Substitutions in a minibinder against a COQ10 START domain protein

The binder covers a mostly helical patch on its target, the coenzyme Q-binding protein COQ10 START domain-containing protein. Glycine, alanine and methionine lie there beside charged and polar side chains, and neighbouring loops and strands extend the surface. All structures and outcomes described here are computed predictions, and none has been tested in the laboratory.

Target sequence: MLGRVVTVAALAVGGAMLSKKLKQNRGFGASSSIVETIEVNVPVRTAYNQFTQFEDFPQFMKSVKEIRQLDDKHLHWKANVAGEDKEWDAEITEQIPDNRIAWRSVTGVKNGGVVTFHKISDTVTRIALQMDYEPEGPLETLGDALGAVRMEARSNLANFKELLEKRGTETGGWRGKIDQH

Starting binder, 65 residues: SDEYKAQVRKLYAYYQHRGPSILKQLEEEIREEKDPEELAELRAMKASFLKDWKTAIEAYREINQ

This is the structural model for those sequences.
């Protein structure tokens, strides 16, 4: 697992108490790790299935312009990241129904992360997002770029929660399994 | 440097574009939160976000002088 050293823009959480606990238990070890959680009032199957609909992400992620799913494992992203328009390809390295989705970039700056889904009850799911982010350019050491990426992640998770709770159902779901050897 | 100025301009544009809706969401969370500890953390997040935005504005003004 030594090749998992990267940052990807993703959904983030407004639940500050869980964020404190998860910050203590970082899985990536990078100093620029982002750890966010949220609780969504839908079943775990609903939350997971909606999260597999990657091409729908621009509806929830305001800085993501487009995601194209190239095949079961590969995605092409177009997004504005902290003011800079970027495109990259990502590979899904793990995908386990109702449990987790992990990814890593395959071009450009190394980034990656994992989203995990935890059944709290039949109607409540906790989503935890862990990402590594490597700042680029002369502002790399400033907190502004990292802070902006974190707040976008929080906003994206909040948007995901709001839309999914209002709709009550997912728009689709991929139930396949991807395991890294 | 020219790269620094370019990044400041991009960061400023980002906050001007995304800042208002992010702030609105955070203010809605603050308005709805009833737990004093969660509320204190949300208010700290808002303060930090506004500070970062203000820093981007100030940096932008400096590179344009």
């Amino acid at each position: 697992m030594l090749g998992r050293v990267v940052t990807v823009a993703a959904l983030a959480v407004g639940g500050a108490m869980l964020s404190k606990k998860l910050k203590q238990n970082r899985g990536f070890g990078a100093s620029s790790s982002i750890v966010e959680t949220i609780e969504v009032n839908v079943p775990v199957r609903t939350a997971y299935n909606q999260f597999t609909q990657f091409e729908d992400f621009p509806q929830f992620m305001k800085s993501v312009k487009e995601i194209r799913q190239l095949d079961d494992k590969h995605l092409h992203w177009k997004a504005n990241v902290a003011g800079e328009d970027k495109e990259w390809d990502a590979e899904i390295t793990e995908q386990i129904p109702d449990n987790r989705i992990a990814w890593r970039s395959v071009t450009g700056v190394k980034n990656g992360g994992v989203v995990t889904f935890h059944k709290i009850s039949d109607t409540v799911t906790r989503i935890a997002l862990q990402m590594d982010y490597e700042p680029e350019g002369p502002l790399e050491t400033l907190g502004d770029a990292l802070g902006a990426v974190r707040m976008e992640a929080r906003s994206n998770l909040a948007n995901f929660k709001e839309l999914l709770e209002k709709r009550g159902t997912e728009t689709g779901g991929w139930r396949g399994k991807i395991d890294q050897h | 440097s020219d790269e620094y100025k370019a990044q400041v301009r991009k960061l400023y544009a980002y906050y001007q574009h995304r800042g208002p809706s992010i702030l609105k969401q955070l203010e809605e969370e603050i308005r709805e939160e009833k737990d004093p500890e969660e509320l204190a953390e949300l208010r700290a997040m808002k303060a930090s976000f506004l500070k970062d935005w203000k820093t981007a504005i100030e940096a932008y003004r400096e590179i344009n002088q």

Two binder helices meet this surface. In the first, K10, Y14, R18, Q25 and E29 make polar contacts, and I22 rests on target M151. In the second, M45 lies against target R154 and F49 against target M151. Each step modifies the best design so far and is compared with it. Substitutions are always in the binder.

Step 1 combines Q7F, L11I, Y14F and E38R, and the predicted effect is negative. Originally, binder Q7 lies against target L139, L11 grazes target A82, Y14 hydrogen bonds to target E152 and the A148 backbone, and E38 has no stable partner. The variant cannot be placed reliably on the target. Removing the tyrosine hydroxyl is one possible cause, but this step cannot separate the four substitutions.

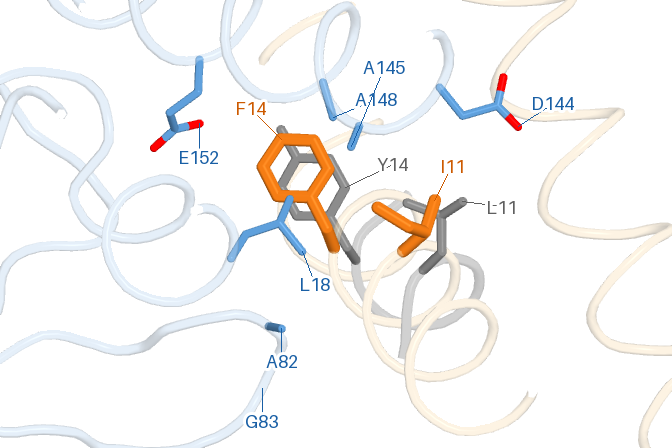
Y14F and L11I near target A82, G83, A148 and E152, with old side chains in gray, new ones in orange and target residues in blue. Only one of the repeated predictions is pictured each time, with dashes for its possible hydrogen bonds; only those that persist from model to model count as bonds in the text.

Step 2, I22L in the first helix, brings a large predicted gain. Isoleucine contacts target M151, whereas leucine reaches both M151 and E152. The binder shifts, so that its E38 forms a salt bridge with target R154 and its F49 meets target A148. Binder R18 stops packing against target E152 but keeps their salt bridge. Leucine branches farther from the backbone and favors helices, which may let it fit better here. I22L is carried forward.

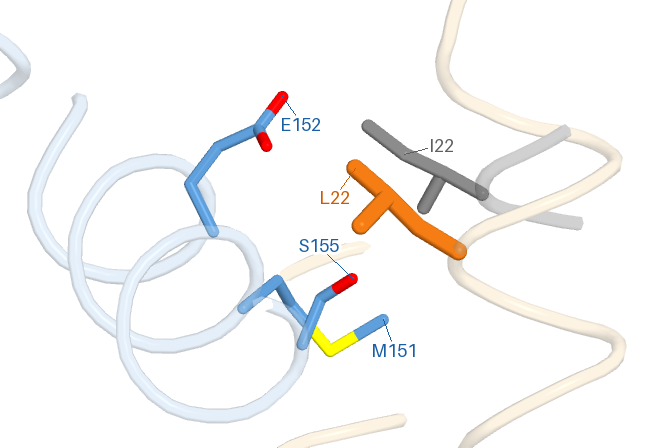
I22L with target M151, E152 and S155.

With R18W in step 3, the modelled interface deteriorates sharply. The arginine, on the first helix, lies along target K62 and forms a salt bridge with target E152. Tryptophan is bulky and uncharged, and the variant has no dependable placement. The site probably needs the positive charge, the flexible reach of arginine, or both.

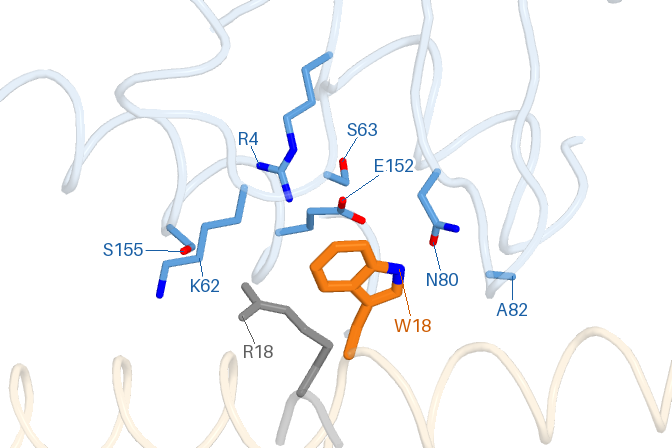
R18W with target residues including K62, S63, E152 and S155.

Step 4 introduces Y4H, Y15W, Q25E and D52K, which together are predicted to weaken binding greatly. Binder position 4 loses its faint contact with target L142, and W15 only brushes target A148, where tyrosine sat snugly. Binder E25 keeps the hydrogen bond to target S155 but not the one to N159. Although binder K52 gains contact with target D144 and G147, the binder moves and its salt bridges from K10 and E38 break. No single substitution can be blamed.

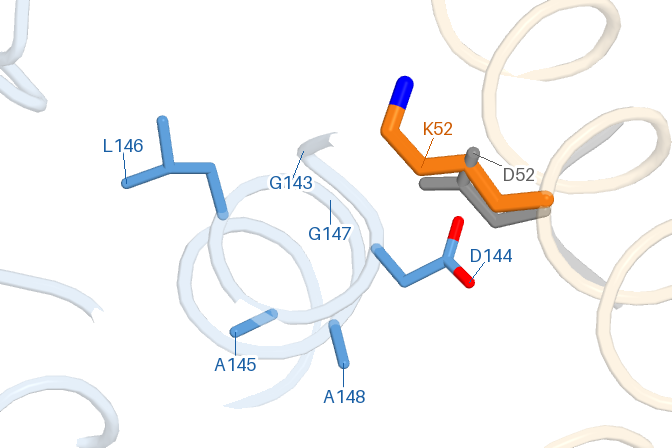
D52K beside the target stretch from G143 to A148.

Step 5 tries Y14R and gives a large predicted loss. The tyrosine, midway along the first helix, sits against target A82, A148 and E152 and hydrogen bonds to the glutamate. Arginine could in principle pair with that acid, but instead lies against target A82, A148 and V149. The binder shifts and its K10 separates from target E84. A complementary charge seems of little use when it does not meet its partner.

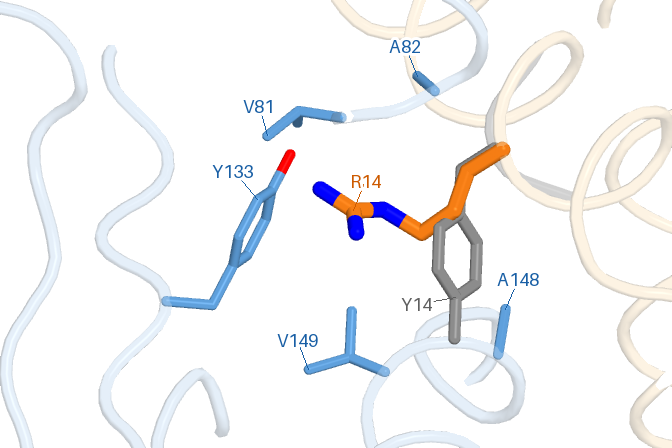
Y14R with target A82, A148 and V149, the old binder laid onto the new pose.

In step 6, Y14I, L22R, F49V and D52N have a strongly negative predicted effect. Beforehand, binder Y14, L22 and F49 together cover target A82, A148, M151 and E152, while binder D52 skims the target from D144 to G147. Afterwards, no trustworthy arrangement emerges. Losing aromatic rings and putting a charge beside the methionine could each contribute.

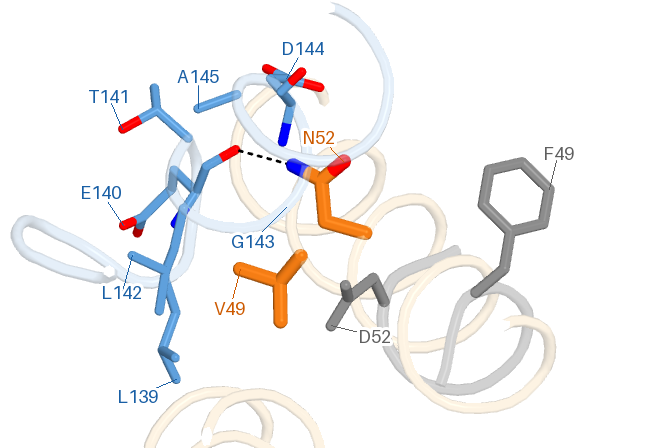
D52N and F49V with the target stretch from L139 to A145.

Y14D, in step 7, is predicted to weaken binding severely. Aspartate lacks the ring that lay against target A82 and A148, and it replaces the hydrogen bond donor facing target E152 with a like charge. Lost packing and repulsion are plausible causes, though the variant's position is too uncertain to show new contacts.

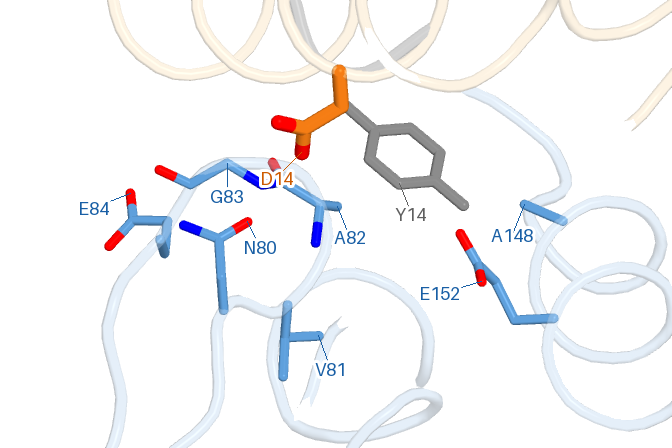
Y14D laid onto the earlier design's pose, with target residues including A82, G83, A148 and E152.

Step 8 makes F49L in the second helix, and the modelled interface deteriorates. Phenylalanine spans target A148 and M151, while leucine holds no lasting contact. Binder Y15 also leaves target A148, and the salt bridge from binder E38 to target R154 disappears. Hydrophobicity alone appears insufficient here without the reach and broad face of the ring.

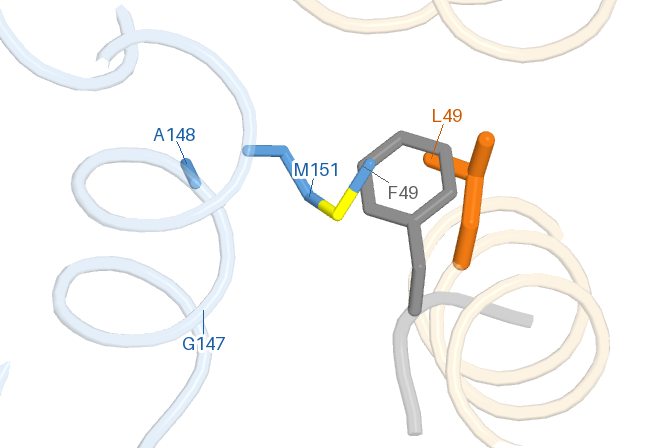
F49L with target G147, A148 and M151.

For K10L in step 9, the predicted effect is strongly negative. The lysine, on the first helix, lies against target E84 and forms a salt bridge with it. Leucine contacts target V5 instead. In the shifted complex, new contacts form elsewhere, but binder Y14 loses its packing with target A82 and E152, and binder L22 draws away from that glutamate too. The lysine may therefore help keep the whole helix aligned.

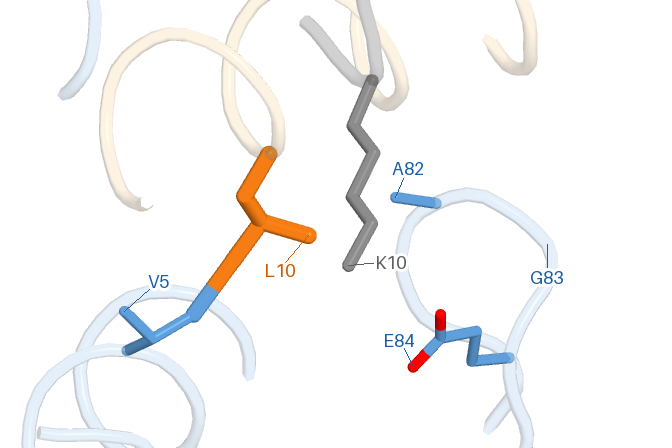
K10L with target V5, A82, G83 and E84.

Step 10 makes Y14F by itself, with a large predicted loss. Phenylalanine still lies against target A82, A148 and E152, but has no hydroxyl to bond with the glutamate. The binder shifts, its E38 parting from target R154 and its F49 from target A148. Since only the hydroxyl is removed, this is the clearest suggestion that the hydrogen bond matters in addition to the ring.

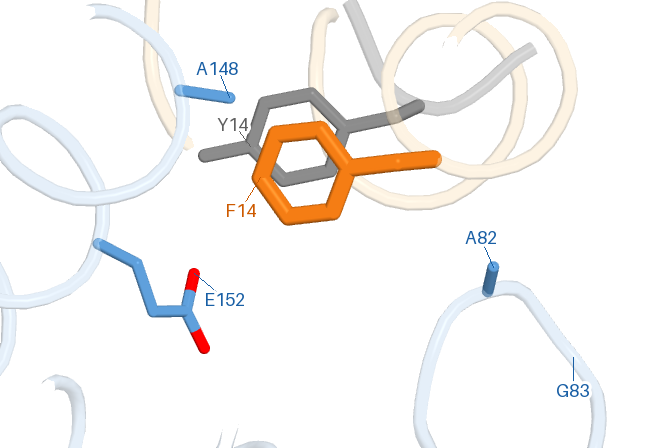
Y14F with target A82, G83, A148 and E152.

Step 11, Y14H, is predicted to weaken binding. Histidine keeps the tyrosine's packing with target A82 and E152, but loses target A148 and the hydrogen bond. The binder settles differently, with its L11 and Y15 engaging target D144. Histidine can donate a hydrogen bond but is probably too short to make this one. The contacts do not clearly explain why it costs less than phenylalanine.

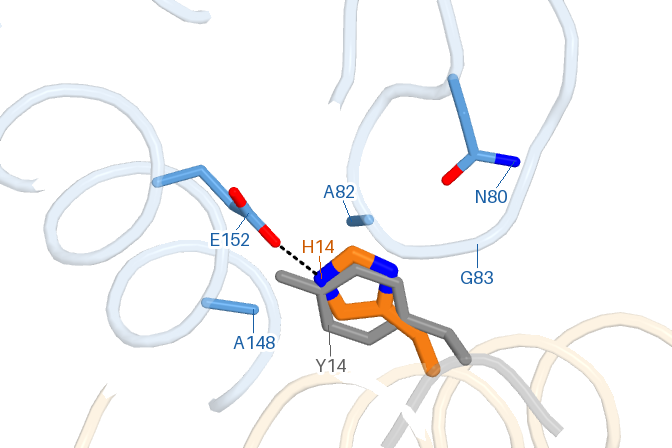
Y14H with target N80, A82, G83, A148 and E152.

After L22V in step 12, the modelled interface deteriorates greatly. Leucine reaches across target M151 and E152, whereas the valine variant finds no reliable position. Valine is shorter and, like the original isoleucine, branches next to the backbone. Both fare far worse than leucine, which suggests that side chain shape is decisive here.

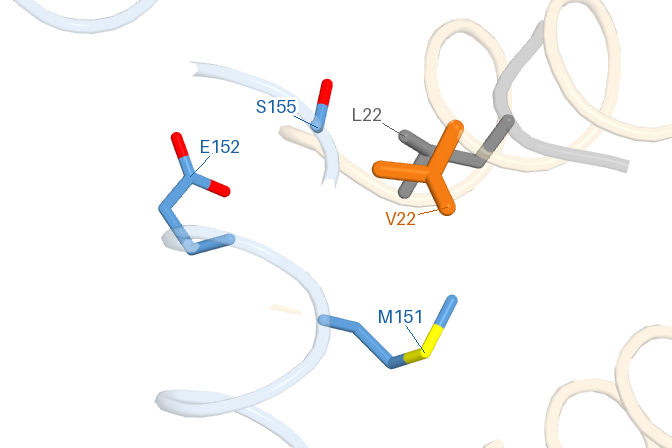
L22V with target M151, E152 and S155.

Step 13 makes D52G in the second helix, and the predicted effect is positive. The aspartate only skims the target from D144 to G147, and glycine makes no stable contact. The benefit may come from removing a negative charge near target D144. The earlier lysine and asparagine also removed that charge, but accompanying substitutions obscure their effects. D52G joins I22L in the best design so far.

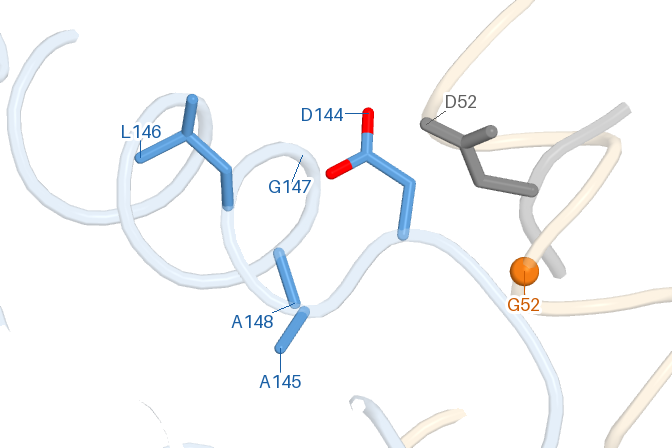
D52G beside the target stretch from D144 to A148.

Step 14 combines Q7K, L26T, E41D and K46R for a predicted gain. Binder D41 forms a salt bridge with target R150, which glutamate only brushed. Binder position 7 stays in faint contact with target E84. Around target M151, binder T26 makes lighter contact than leucine did, and R46 just reaches it where lysine had no partner. Elsewhere, binder L11 meets target L142, and binder S48 hydrogen bonds to the backbone of target G147, which binder F49 now touches too. Binder E29 loses its packing against target R154. The new salt bridge is a plausible contributor, but its effect is not isolated. All four substitutions are kept.

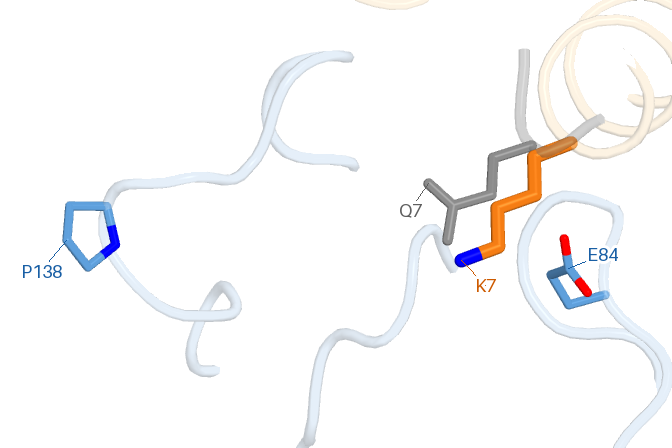
Q7K with target E84 and P138.

Step 15 brings R18H, D35N, E37K and D41E, and the result is a large predicted loss. Binder H18 merely grazes target K62 and S63, giving up arginine's salt bridge to target E152. Binder E41 loses aspartate's salt bridge to target R150. Binder positions 35, in the loop, and 37, in the second helix, have no stable target partner before or after. The broken salt bridges are the likeliest explanation, although their shares cannot be separated.

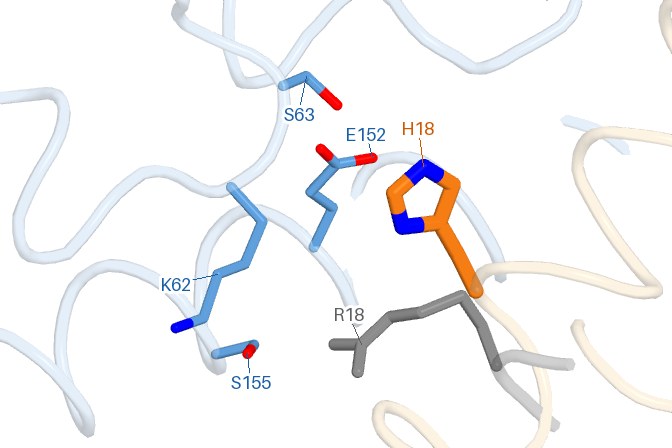
R18H with target K62, S63, E152 and S155.

The best design overall comes from step 14 and carries Q7K, I22L, L26T, E41D, K46R and D52G. Its interface is modelled with confidence and represents a large predicted gain over the start.

Final sequence: SDEYKAKVRKLYAYYQHRGPSLLKQTEEEIREEKDPEELADLRAMRASFLKGWKTAIEAYREINQ

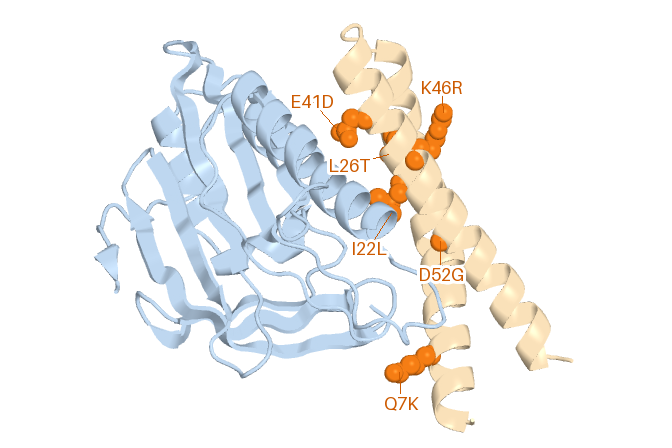
The whole final complex, with the target in pale blue, the binder in pale orange and side chains that differ from the start as orange spheres.

The predictions favor a binder that surrounds target E152 with a tyrosine at position 14 for packing and a hydrogen bond, an arginine at 18 for a salt bridge, and a leucine at 22 that also covers target M151. They also favor phenylalanine at 49 over target G147, A148 and M151, and lysine over leucine at 10, although its salt bridge to target E84 is not a steady feature of the final model.

Supporting contacts in the final model are less directly tested. Binder Y4, V8 and L11 gather around target L142, and Y15 covers target A148. Binder Q25 and S48 supply hydrogen bonds, while the acidic E29 and D41 pair with target R154 and R150, respectively.

The predictions argue against removing the hydroxyl or ring at binder position 14, placing tryptophan at 18, using isoleucine or valine at 22, shrinking 49 to leucine, or leaving an aspartate at 52 beside target D144. On this surface, even chemically similar side chains can differ greatly in their modelled fit.